Client: The target is a bacterial SUI1 domain-containing protein: MRQESYKKQVPQGTQVYSTDPDPLPPPAAPDPGPPPKQQTARIWRDSKRRKGKTVTVIGGLQHDPATFEELLKTLKKSLGAGGTFKDGEIEIQGDHREAISAFFLKLGYKVKAVGG

The starting antibody Fv is: VH: EVKLHQSGAELVNPGASVKISCKAPGYISKTNYIEWVKQRPGHGLEWIGEIEFKDGDTNYNEKFKDKATFTADTSSNTAYMQLSSLTSDDSAVYYCAKDNLAYWGQGTTVTVSS VL: DIELTQSPSSMYASLGERVTITCKASQDVYQFLNWFQQKPGKSPKTLIYHADHLADGVPSRFSGSGSGQDYSLIISSLEFEDMGIYYCLQSGSSTTTFGGGTKLELK

Predicted starting complex, target first:
């Protein structure tokens, strides 16, 4: 599945315009998407997807796969928590909304909470 | 539980300005946004815009950008909305809120006399 | 701006009845769709966030569903305290917008 601007982010690079019926792999010189200042990290608590256990979810970002993996790795190490990247979203075990908000703001993203 | 406290009701003349305050409790993060919402009697809710507490960055609904001005005082955890050039259409209850409208103030009634 | 169309604009329902309120967005809002309840003279209260997440302290008879442009709020068994006005809200773009509201009244 491919992710466009402000959708659930899935790994996708830049593609030159094409009418090709078979989707091409994204170009390696990736479309990094908008810079952090032009992106909003949306952060919420979720207890449905992990059998009632609380995770903090980060969505609404547009990055290539390598950038998402670096963000995920850094968050897991910084918070001492497990986590994964799934369906364009980062999940971190536990309720870390405040710390994760500060993390993304420090990197220059806009940050918005998504309800309680 | 997070509760926002707004300043009291205002009765003002047409053409005047009014400034509404919205105080967040001391444990609110400076990384939060404060959002402002208008509700006229018998009408729905309208998002006026938001201000980022830390940087003072604002984002206005275009409909209100010449009507509303947001400021924030991070030392007192207080956000402000000034409404200018008041008309009867500005008579409404105004709410502040935070965290994508998860937590709301009690509302401030502004009545513009005729 | 993304327009949200709520249906119905008002309705009557009986205690114990299942109630469904819908919200249709003019474009995909990627499940950044919240539901609020407002009782007379009170501030709005969050019921549902991110389309289907129940807010803390909200009774489990409330639920949300939907994706893309089509979202629903469901009250599984209506109680007297559920009377009021319900709003959807989207934050999937830079500008937040509300639906027009649905007034829920006792039949």
């Amino acid at each position: 599945m491919r992710q466009e601007s402000y959708k659930k982010q899935v790994p996708q690079g830049t593609q030159v315009y094409s009418t090709d019926p078979d989707p091409l792999p994204p170009p390696a010189a990736p479309d990094p998407g908008p810079p952090p200042k032009q992106q909003t990290a949306r952060i919420w608590r979720d207890s449905k997807r992990r059998k009632g256990k609380t995770v903090t979810v980060i969505g609404g970002l547009q990055h290539d796969p390598a950038t998402f993996e670096e963000l995920l790795k850094t968050l897991k190490k910084s918070l001492g928590a497990g986590g994964t990247f799934k369906d364009g979203e980062i999940e971190i075990q536990g309720d870390h909304r405040e710390a994760i908000s500060a993390f993304f703001l420090k990197l220059g993203y806009k940050v918005k909470a998504v309800g309680g | 539980e997070v509760k926002l406290h707004q300043s009291g009701a205002e009765l003002v003349n047409p053409g005047a300005s009014v400034k509404i305050s919205c105080k967040a409790p001391g444990y609110i993060s400076k990384t939060n946004y404060i959002e402002w919402v208008k509700q006229r009697p018998g009408h729905g809710l309208e998002w006026i815009g938001e201000i980022e507490f830390k940087d003072g960055d604002t984002n206005y609904n275009e409909k209100f950008k010449d009507k509303a001005t947001f400021t924030a005082d991070t030392s007192s955890n207080t956000a402000y909305m000034q409404l200018s050039s008041l008309t009867s259409d500005d008579s409404a209850v105004y709410y502040c809120a935070k965290d994508n409208l998860a937590y709301w103030g009690q509302g401030t009634t502004v009545t513009v006399s005729s | 701006d993304i327009e949200l169309t709520q249906s119905p604009s008002s309705m009557y329902a009986s205690l114990g009845e299942r109630v469904t309120i819908t919200c249709k967005a003019s474009q995909d809002v990627y499940q950044f769709l919240n539901w609020f309840q407002q009782k007379p003279g009170k501030s709005p209260k969050t019921l549902i966030y991110h389309a289907d997440h129940l807010a803390d302290g909200v009774p489990s008879r409330f639920s949300g569903s939907g994706s893309g442009q089509d979202y629903s709020l469901i009250i599984s068994s209506l109680e007297f305290e559920d009377m009021g006005i319900y709003y959807c809200l989207q934050s999937g773009s830079s500008t937040t917008t509300f639906g027009g509201g649905t007034k829920l009244e006792l039949k």

Where do they meet?

Consultant: Mainly along the target's strands and C-terminal tail. Numbering each chain sequentially, light-chain F32, Y49, H50 and H53 gather around target W44, with some also reaching V114 or the terminal glycines. Light-chain D56 forms a salt bridge with target R45, and heavy-chain E50 forms one with target K112. The structures, and the effect of every mutation, are inferred from computer predictions rather than measured.

Client: Light-chain F32 rests against target R42, W44 and V114. What does F32->Y do?

Consultant: The mutant is a better predicted binder and becomes the parent, the design on which further mutations are made. Tyrosine keeps the same packing partners, while heavy-chain T31 loses contact with target L105. The hydroxyl may suit this partly polar patch, though no new hydrogen bond accounts for the gain.

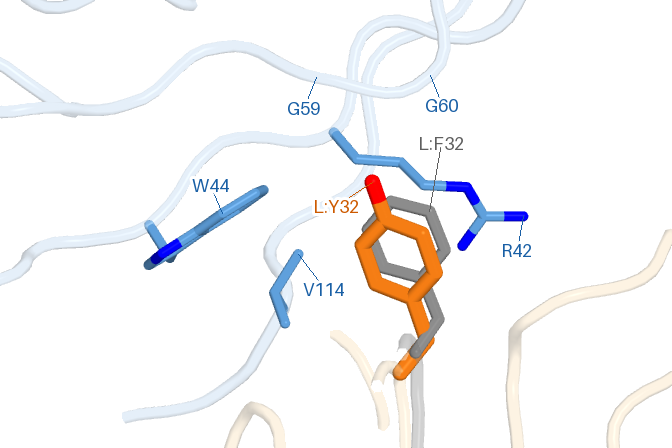
Light-chain F32->Y beside target R42, W44 and V114, with the old side chain gray, the new one orange and target residues blue. Here and below, any dashes link polar atoms that lie close in one sampled model; the discussion ignores those that don't recur across predictions.

Client: What about heavy-chain E50->R, at the salt bridge with target K112?

Consultant: That is expected to reduce affinity sharply, so E50 stays. The antibody adopts a different pose, with the arginine touching and hydrogen-bonding to target Q38. A positive charge facing K112 probably makes the original arrangement unfavorable.

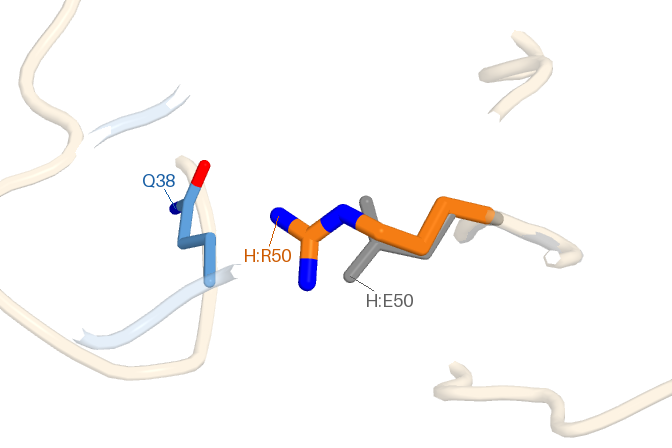
Heavy-chain E50->R with target Q38, the old binder overlaid on the new pose.

Client: Take heavy-chain F53->L + light-chain D52->S. The phenylalanine has no consistent target contact, and the aspartate lies against target K48.

Consultant: Predicted affinity is about the same, and the parent is kept. The leucine finds no stable partner either. The serine makes a backbone hydrogen bond with K48, and heavy-chain D55 gains a salt bridge to target K110, without apparent net benefit.

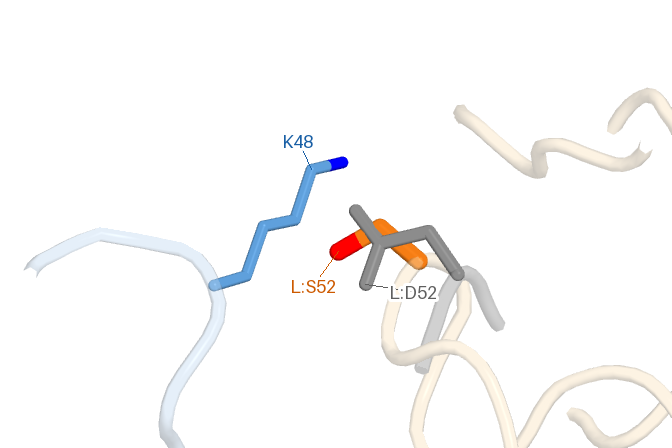
Light-chain D52->S next to target K48.

Client: And light-chain D52->S alone, at that same K48 contact?

Consultant: Again, expected affinity hardly moves, so D52 remains. The backbone hydrogen bond recurs, and heavy-chain T31 regains target L105. Despite the neighboring lysine, this position does not seem to need a negative charge.

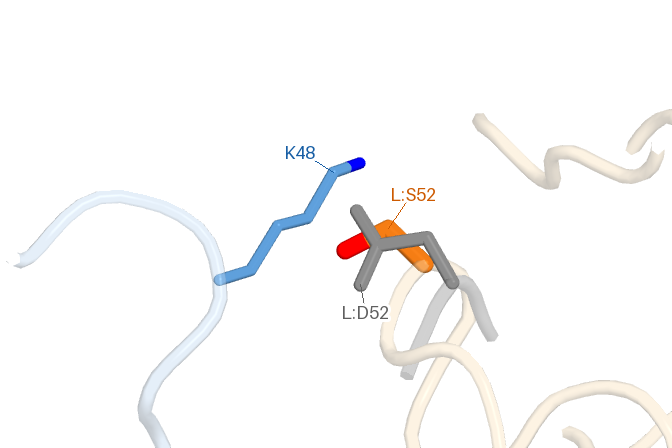
The single mutation light-chain D52->S with target K48.

Client: Light-chain S91 hydrogen-bonds through its backbone to target R42. How does S91->T fare?

Consultant: It is a poorer predicted binder and is dropped. Threonine keeps that bond and adds a side-chain one to R42. Heavy-chain D55 also pairs with target K110, and light-chain H53 bonds to target W44. However, light-chain Y32 comes off target V114. The extra methyl group may disturb packing that matters more than the added polar contacts.

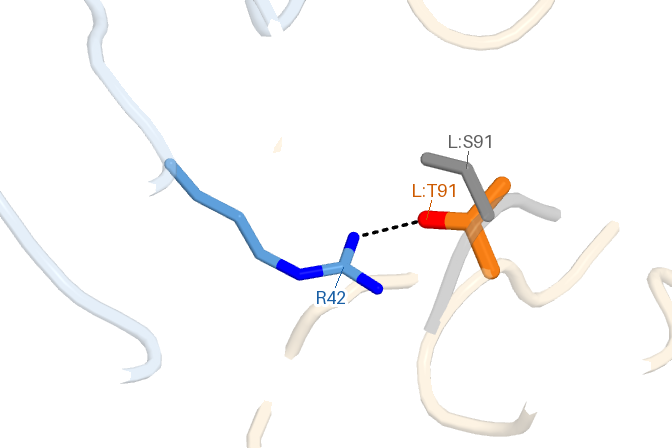
Light-chain S91->T beside target R42.

Client: Consider light-chain Y32->Q + light-chain D56->K. The tyrosine touches target R42, W44 and V114, and the aspartate pairs with target R45.

Consultant: This mutant is a far poorer predicted binder, and the parent stands. No reliable pose emerges, so there are no new contacts to read. Losing the ring and placing lysine near an arginine could both hurt, but their shares cannot be separated.

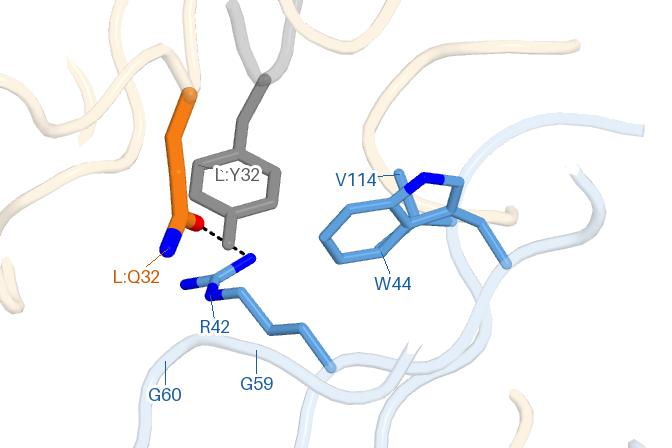
Light-chain Y32->Q with target R42, W44 and V114.

Client: What if light-chain S91->E puts an acid at the backbone contact with target R42?

Consultant: A large reduction in affinity is expected, so serine stays. The antibody can no longer be placed with confidence. Glutamate near arginine sounds attractive, but together with the threonine result, this suggests there is little room beyond a serine.

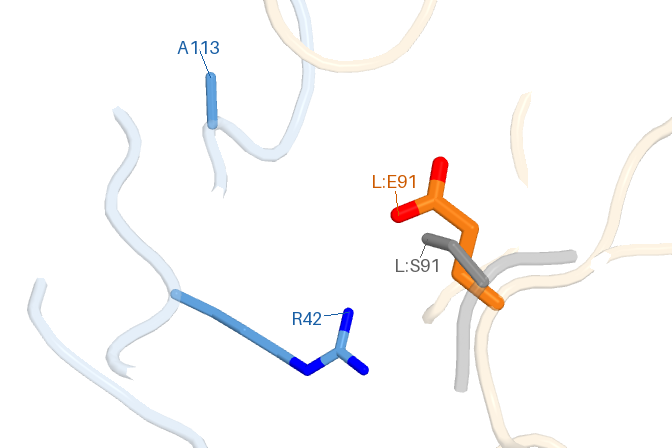
Light-chain S91->E overlaid on the earlier design's pose, with target R42 and A113.

Client: How about heavy-chain D99->G + light-chain D52->S? These aspartates touch target A113 and K48, respectively.

Consultant: The pair gives a much poorer predicted binder and is set aside. Glycine makes a backbone-to-backbone hydrogen bond with target G115, and serine bonds to K48 through both backbone and side chain. Since D52->S alone is neutral, suspicion falls on the glycine, which may leave CDR-H3 too flexible.

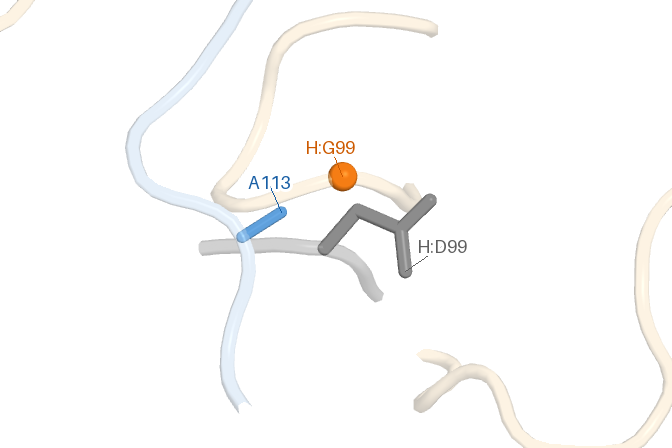
Heavy-chain D99->G near target A113.

Client: Heavy-chain N100 hydrogen-bonds to the backbone of target V114. What follows from N100->A?

Consultant: It is expected to enhance affinity, and this mutant becomes the parent. Alanine gives up the hydrogen bond and nestles against V114, while heavy-chain D99 eases away from target A113. A small nonpolar group plausibly suits the valine better than an amide, which must shed water to be buried.

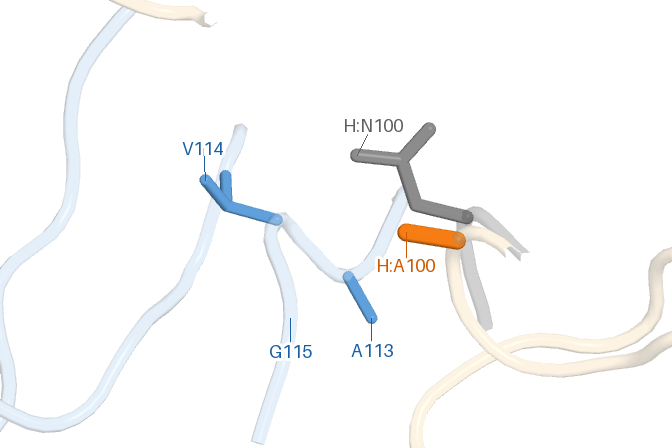
Heavy-chain N100->A with target A113, V114 and G115.

Client: And light-chain Y32->D, replacing the ring that lies on target R42, W44 and V114?

Consultant: Predicted affinity falls steeply, so tyrosine is retained. Aspartate forms a salt bridge with R42 but abandons W44 and V114. The pose shifts: heavy-chain A102 and Y103 reach the target's terminal glycines, while light-chain N34 and H50 lose V114. A charge pair apparently cannot replace the ring's broad coverage.

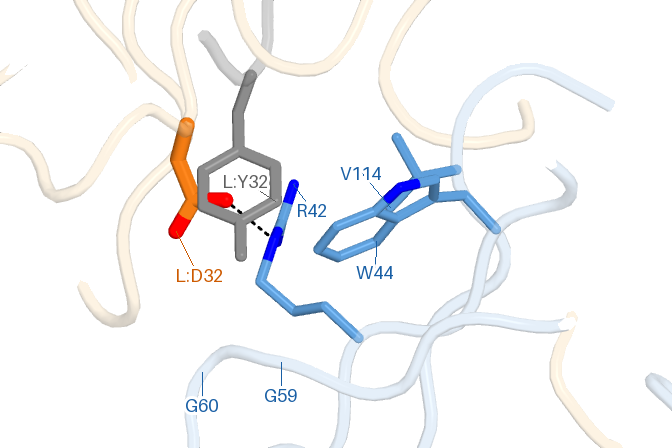
Light-chain Y32->D among target R42, W44 and V114.

Client: Heavy-chain D99 now only grazes target A113 and G115, as light-chain S93 does target R42. What of heavy-chain D99->S + light-chain S93->G?

Consultant: The mutant is a comparable predicted binder, and the parent is unchanged. Both new residues keep those faint contacts, suggesting that neither original side chain is essential.

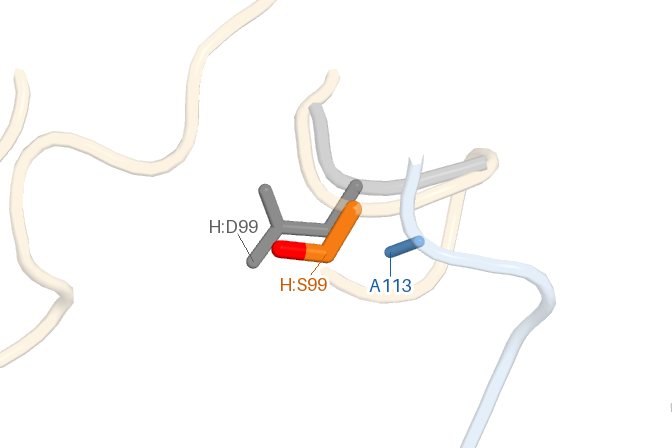
Heavy-chain D99->S beside target A113.

Client: At that same light contact with target A113 and G115, what does heavy-chain D99->K do?

Consultant: It is expected to reduce affinity greatly and is not kept. Lysine still only brushes those residues, while light-chain Y32 bonds to the backbone of target G60 and light-chain D52 gains a backbone bond with target K48. These contacts don't explain the loss. A long cation may be unwelcome within the loop or near this basic surface.

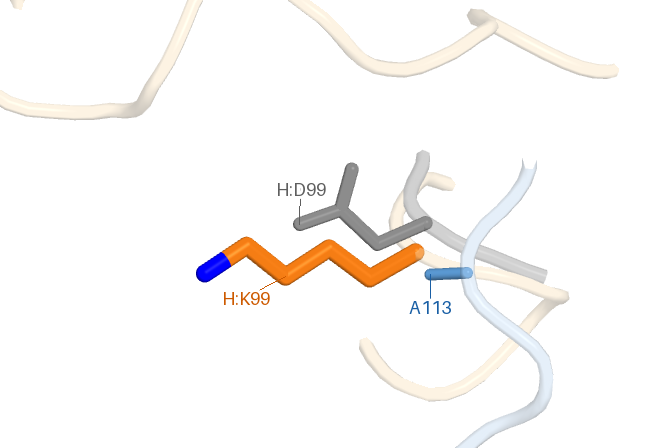
Heavy-chain D99->K beside target A113.

Client: Heavy-chain D57 has a salt bridge to target K110. What happens with D57->L?

Consultant: The result is a poorer predicted binder, so D57 stays. Leucine has no lasting target contact, and heavy-chain E52 loses its own bridge to K110. Gains elsewhere, including a salt bridge from light-chain D52 to target K48, do not compensate. The two heavy-chain acids probably hold K110 together.

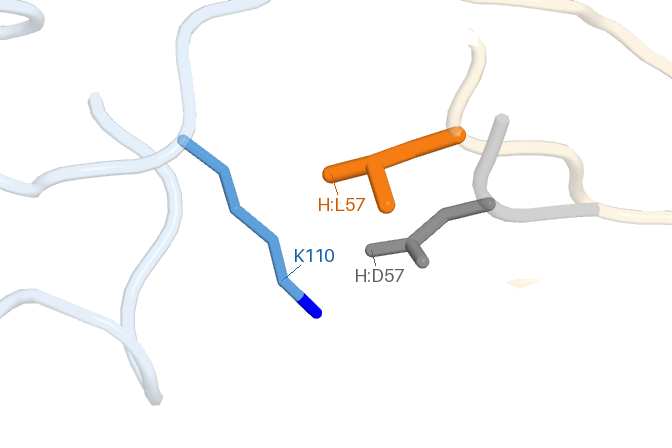
Heavy-chain D57->L with target K110.

Client: Take heavy-chain T31->L + light-chain Y32->F. The threonine skims target V111, and the tyrosine covers target R42, W44 and V114.

Consultant: Together they are expected to reduce affinity markedly, and neither is adopted. Leucine settles against target S101, and phenylalanine keeps the ring's partners. Undoing the earlier tyrosine gain likely contributes, but the bulkier leucine may too.

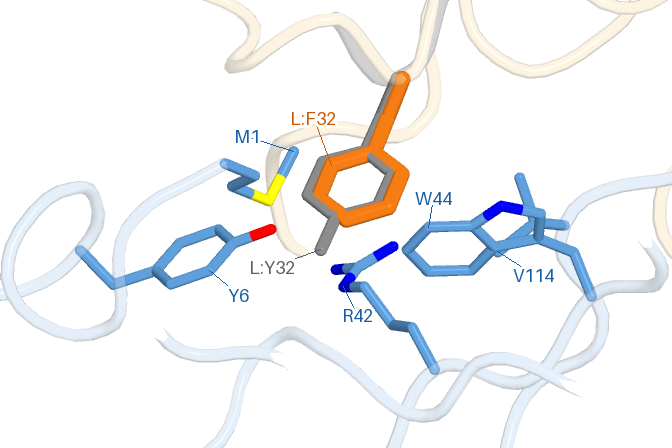
Light-chain Y32->F with target M1, Y6, R42, W44 and V114, the old binder overlaid on the new pose.

Client: What about heavy-chain K30->R + light-chain S93->G? The old residues make only glancing contact with target S101 and R42, respectively.

Consultant: This is a better predicted binder, and both mutations pass into the parent. Arginine lies against target R97 and E98 and makes a backbone hydrogen bond with S101, despite the like charge on R97. Glycine still just grazes R42. The new contact with the target's helix is the likelier cause, although neither mutation is seen alone.

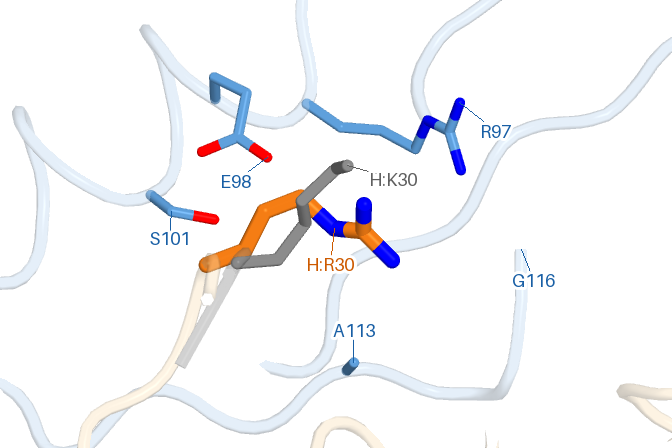
Heavy-chain K30->R with target R97, E98 and S101.

Client: Consider heavy-chain A100->L + light-chain Y49->E. The alanine touches target A113 and V114. The tyrosine spans target W44, V114, G115 and G116 and bonds to the R45 backbone.

Consultant: Reduced affinity is expected, so the parent holds. Leucine contacts target K112 and V114. Glutamate pairs with R45 and keeps V114 but gives up W44 and the glycines. Heavy-chain T31 also loses its packing, and light-chain H53 its bond to target D46. Either the missing ring or crowding by leucine could be responsible.

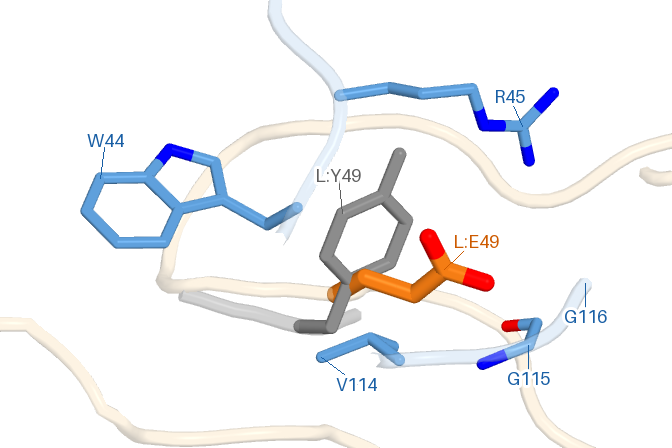
Light-chain Y49->E with target W44, R45, V114, G115 and G116.

Client: And heavy-chain D99->N + light-chain G93->L? In this parent, the aspartate rests on target A113 and the glycine scarcely reaches target R42.

Consultant: That mutant is a poorer predicted binder and is discarded. Both positions keep their contacts, which leaves the drop unexplained. Either mutation might alter its loop's preferred shape.

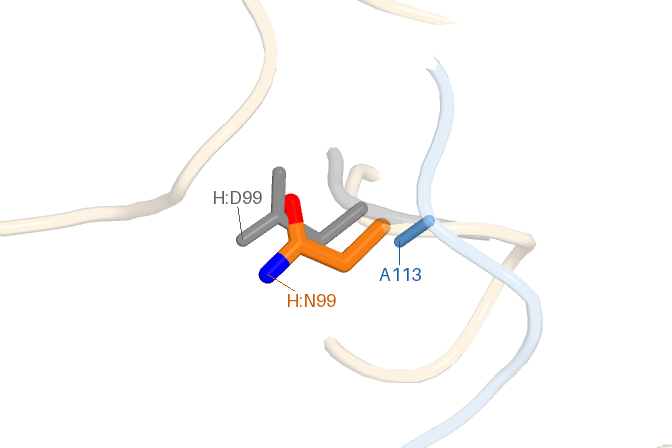
Heavy-chain D99->N next to target A113.

Client: How does heavy-chain T31->M + light-chain G92->D fare? The threonine sits against target K112 and A113, and the glycine brushes target R42.

Consultant: It is expected to reduce affinity, so neither is carried forward. Methionine keeps those partners and adds target I43, while aspartate forms no salt bridge with R42. Light-chain G93 gains a backbone bond with K112, but heavy-chain R30 loses its bond with target S101. Methionine may unsettle its neighbor, or CDR-L3 may need the glycine's flexibility.

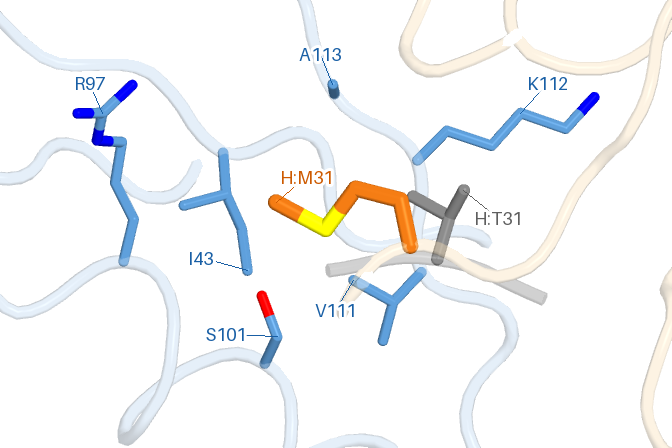
Heavy-chain T31->M with target I43, S101, K112 and A113.

Client: Which design comes out best overall?

Consultant: The one carrying heavy-chain K30->R + heavy-chain N100->A + light-chain F32->Y + light-chain S93->G. It is a far better predicted binder than the start, with a confidently modelled interface. Its sequence is: VH: EVKLHQSGAELVNPGASVKISCKAPGYISRTNYIEWVKQRPGHGLEWIGEIEFKDGDTNYNEKFKDKATFTADTSSNTAYMQLSSLTSDDSAVYYCAKDALAYWGQGTTVTVSS VL: DIELTQSPSSMYASLGERVTITCKASQDVYQYLNWFQQKPGKSPKTLIYHADHLADGVPSRFSGSGSGQDYSLIISSLEFEDMGIYYCLQSGGSTTTFGGGTKLELK

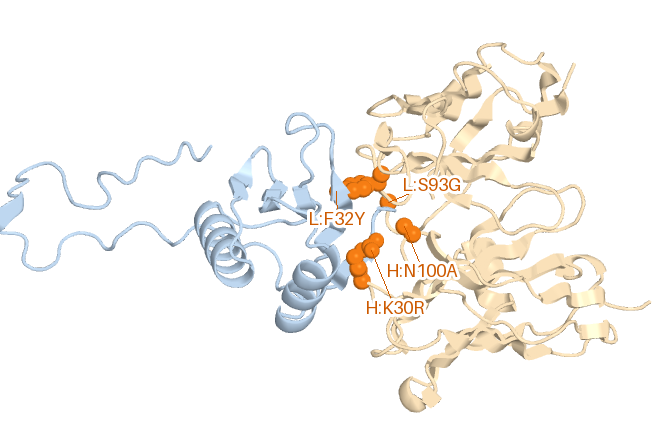
The whole final complex, with the target pale blue, the binder pale orange and side chains that differ from the start as orange spheres.

Client: So what does this target want from a binder?

Consultant: The predictions favor aromatic cover over target W44 and V114, supplied by light-chain Y32, Y49 and H50, with tyrosine preferred to phenylalanine at 32. Close by, they favor small side chains: alanine at heavy-chain 100, against target A113 and V114, and serine at light-chain 91, beside target R42.

Around that core, the modelled interface matches acids to the target's basic residues: heavy-chain E50 to K112, heavy-chain E52 and D57 to K110, and light-chain D56 to R45. Arginine at heavy-chain 30, against the target's helix, and threonine at heavy-chain 31 also appear favorable, though that evidence comes from paired mutations.

The predictions argue against reversing or removing those acids, trading the rings for polar side chains, enlarging light-chain 91, or putting lysine, and probably glycine, at heavy-chain 99. An extra hydrogen bond or salt bridge is not expected to enhance affinity here if it costs packing on target W44 and V114.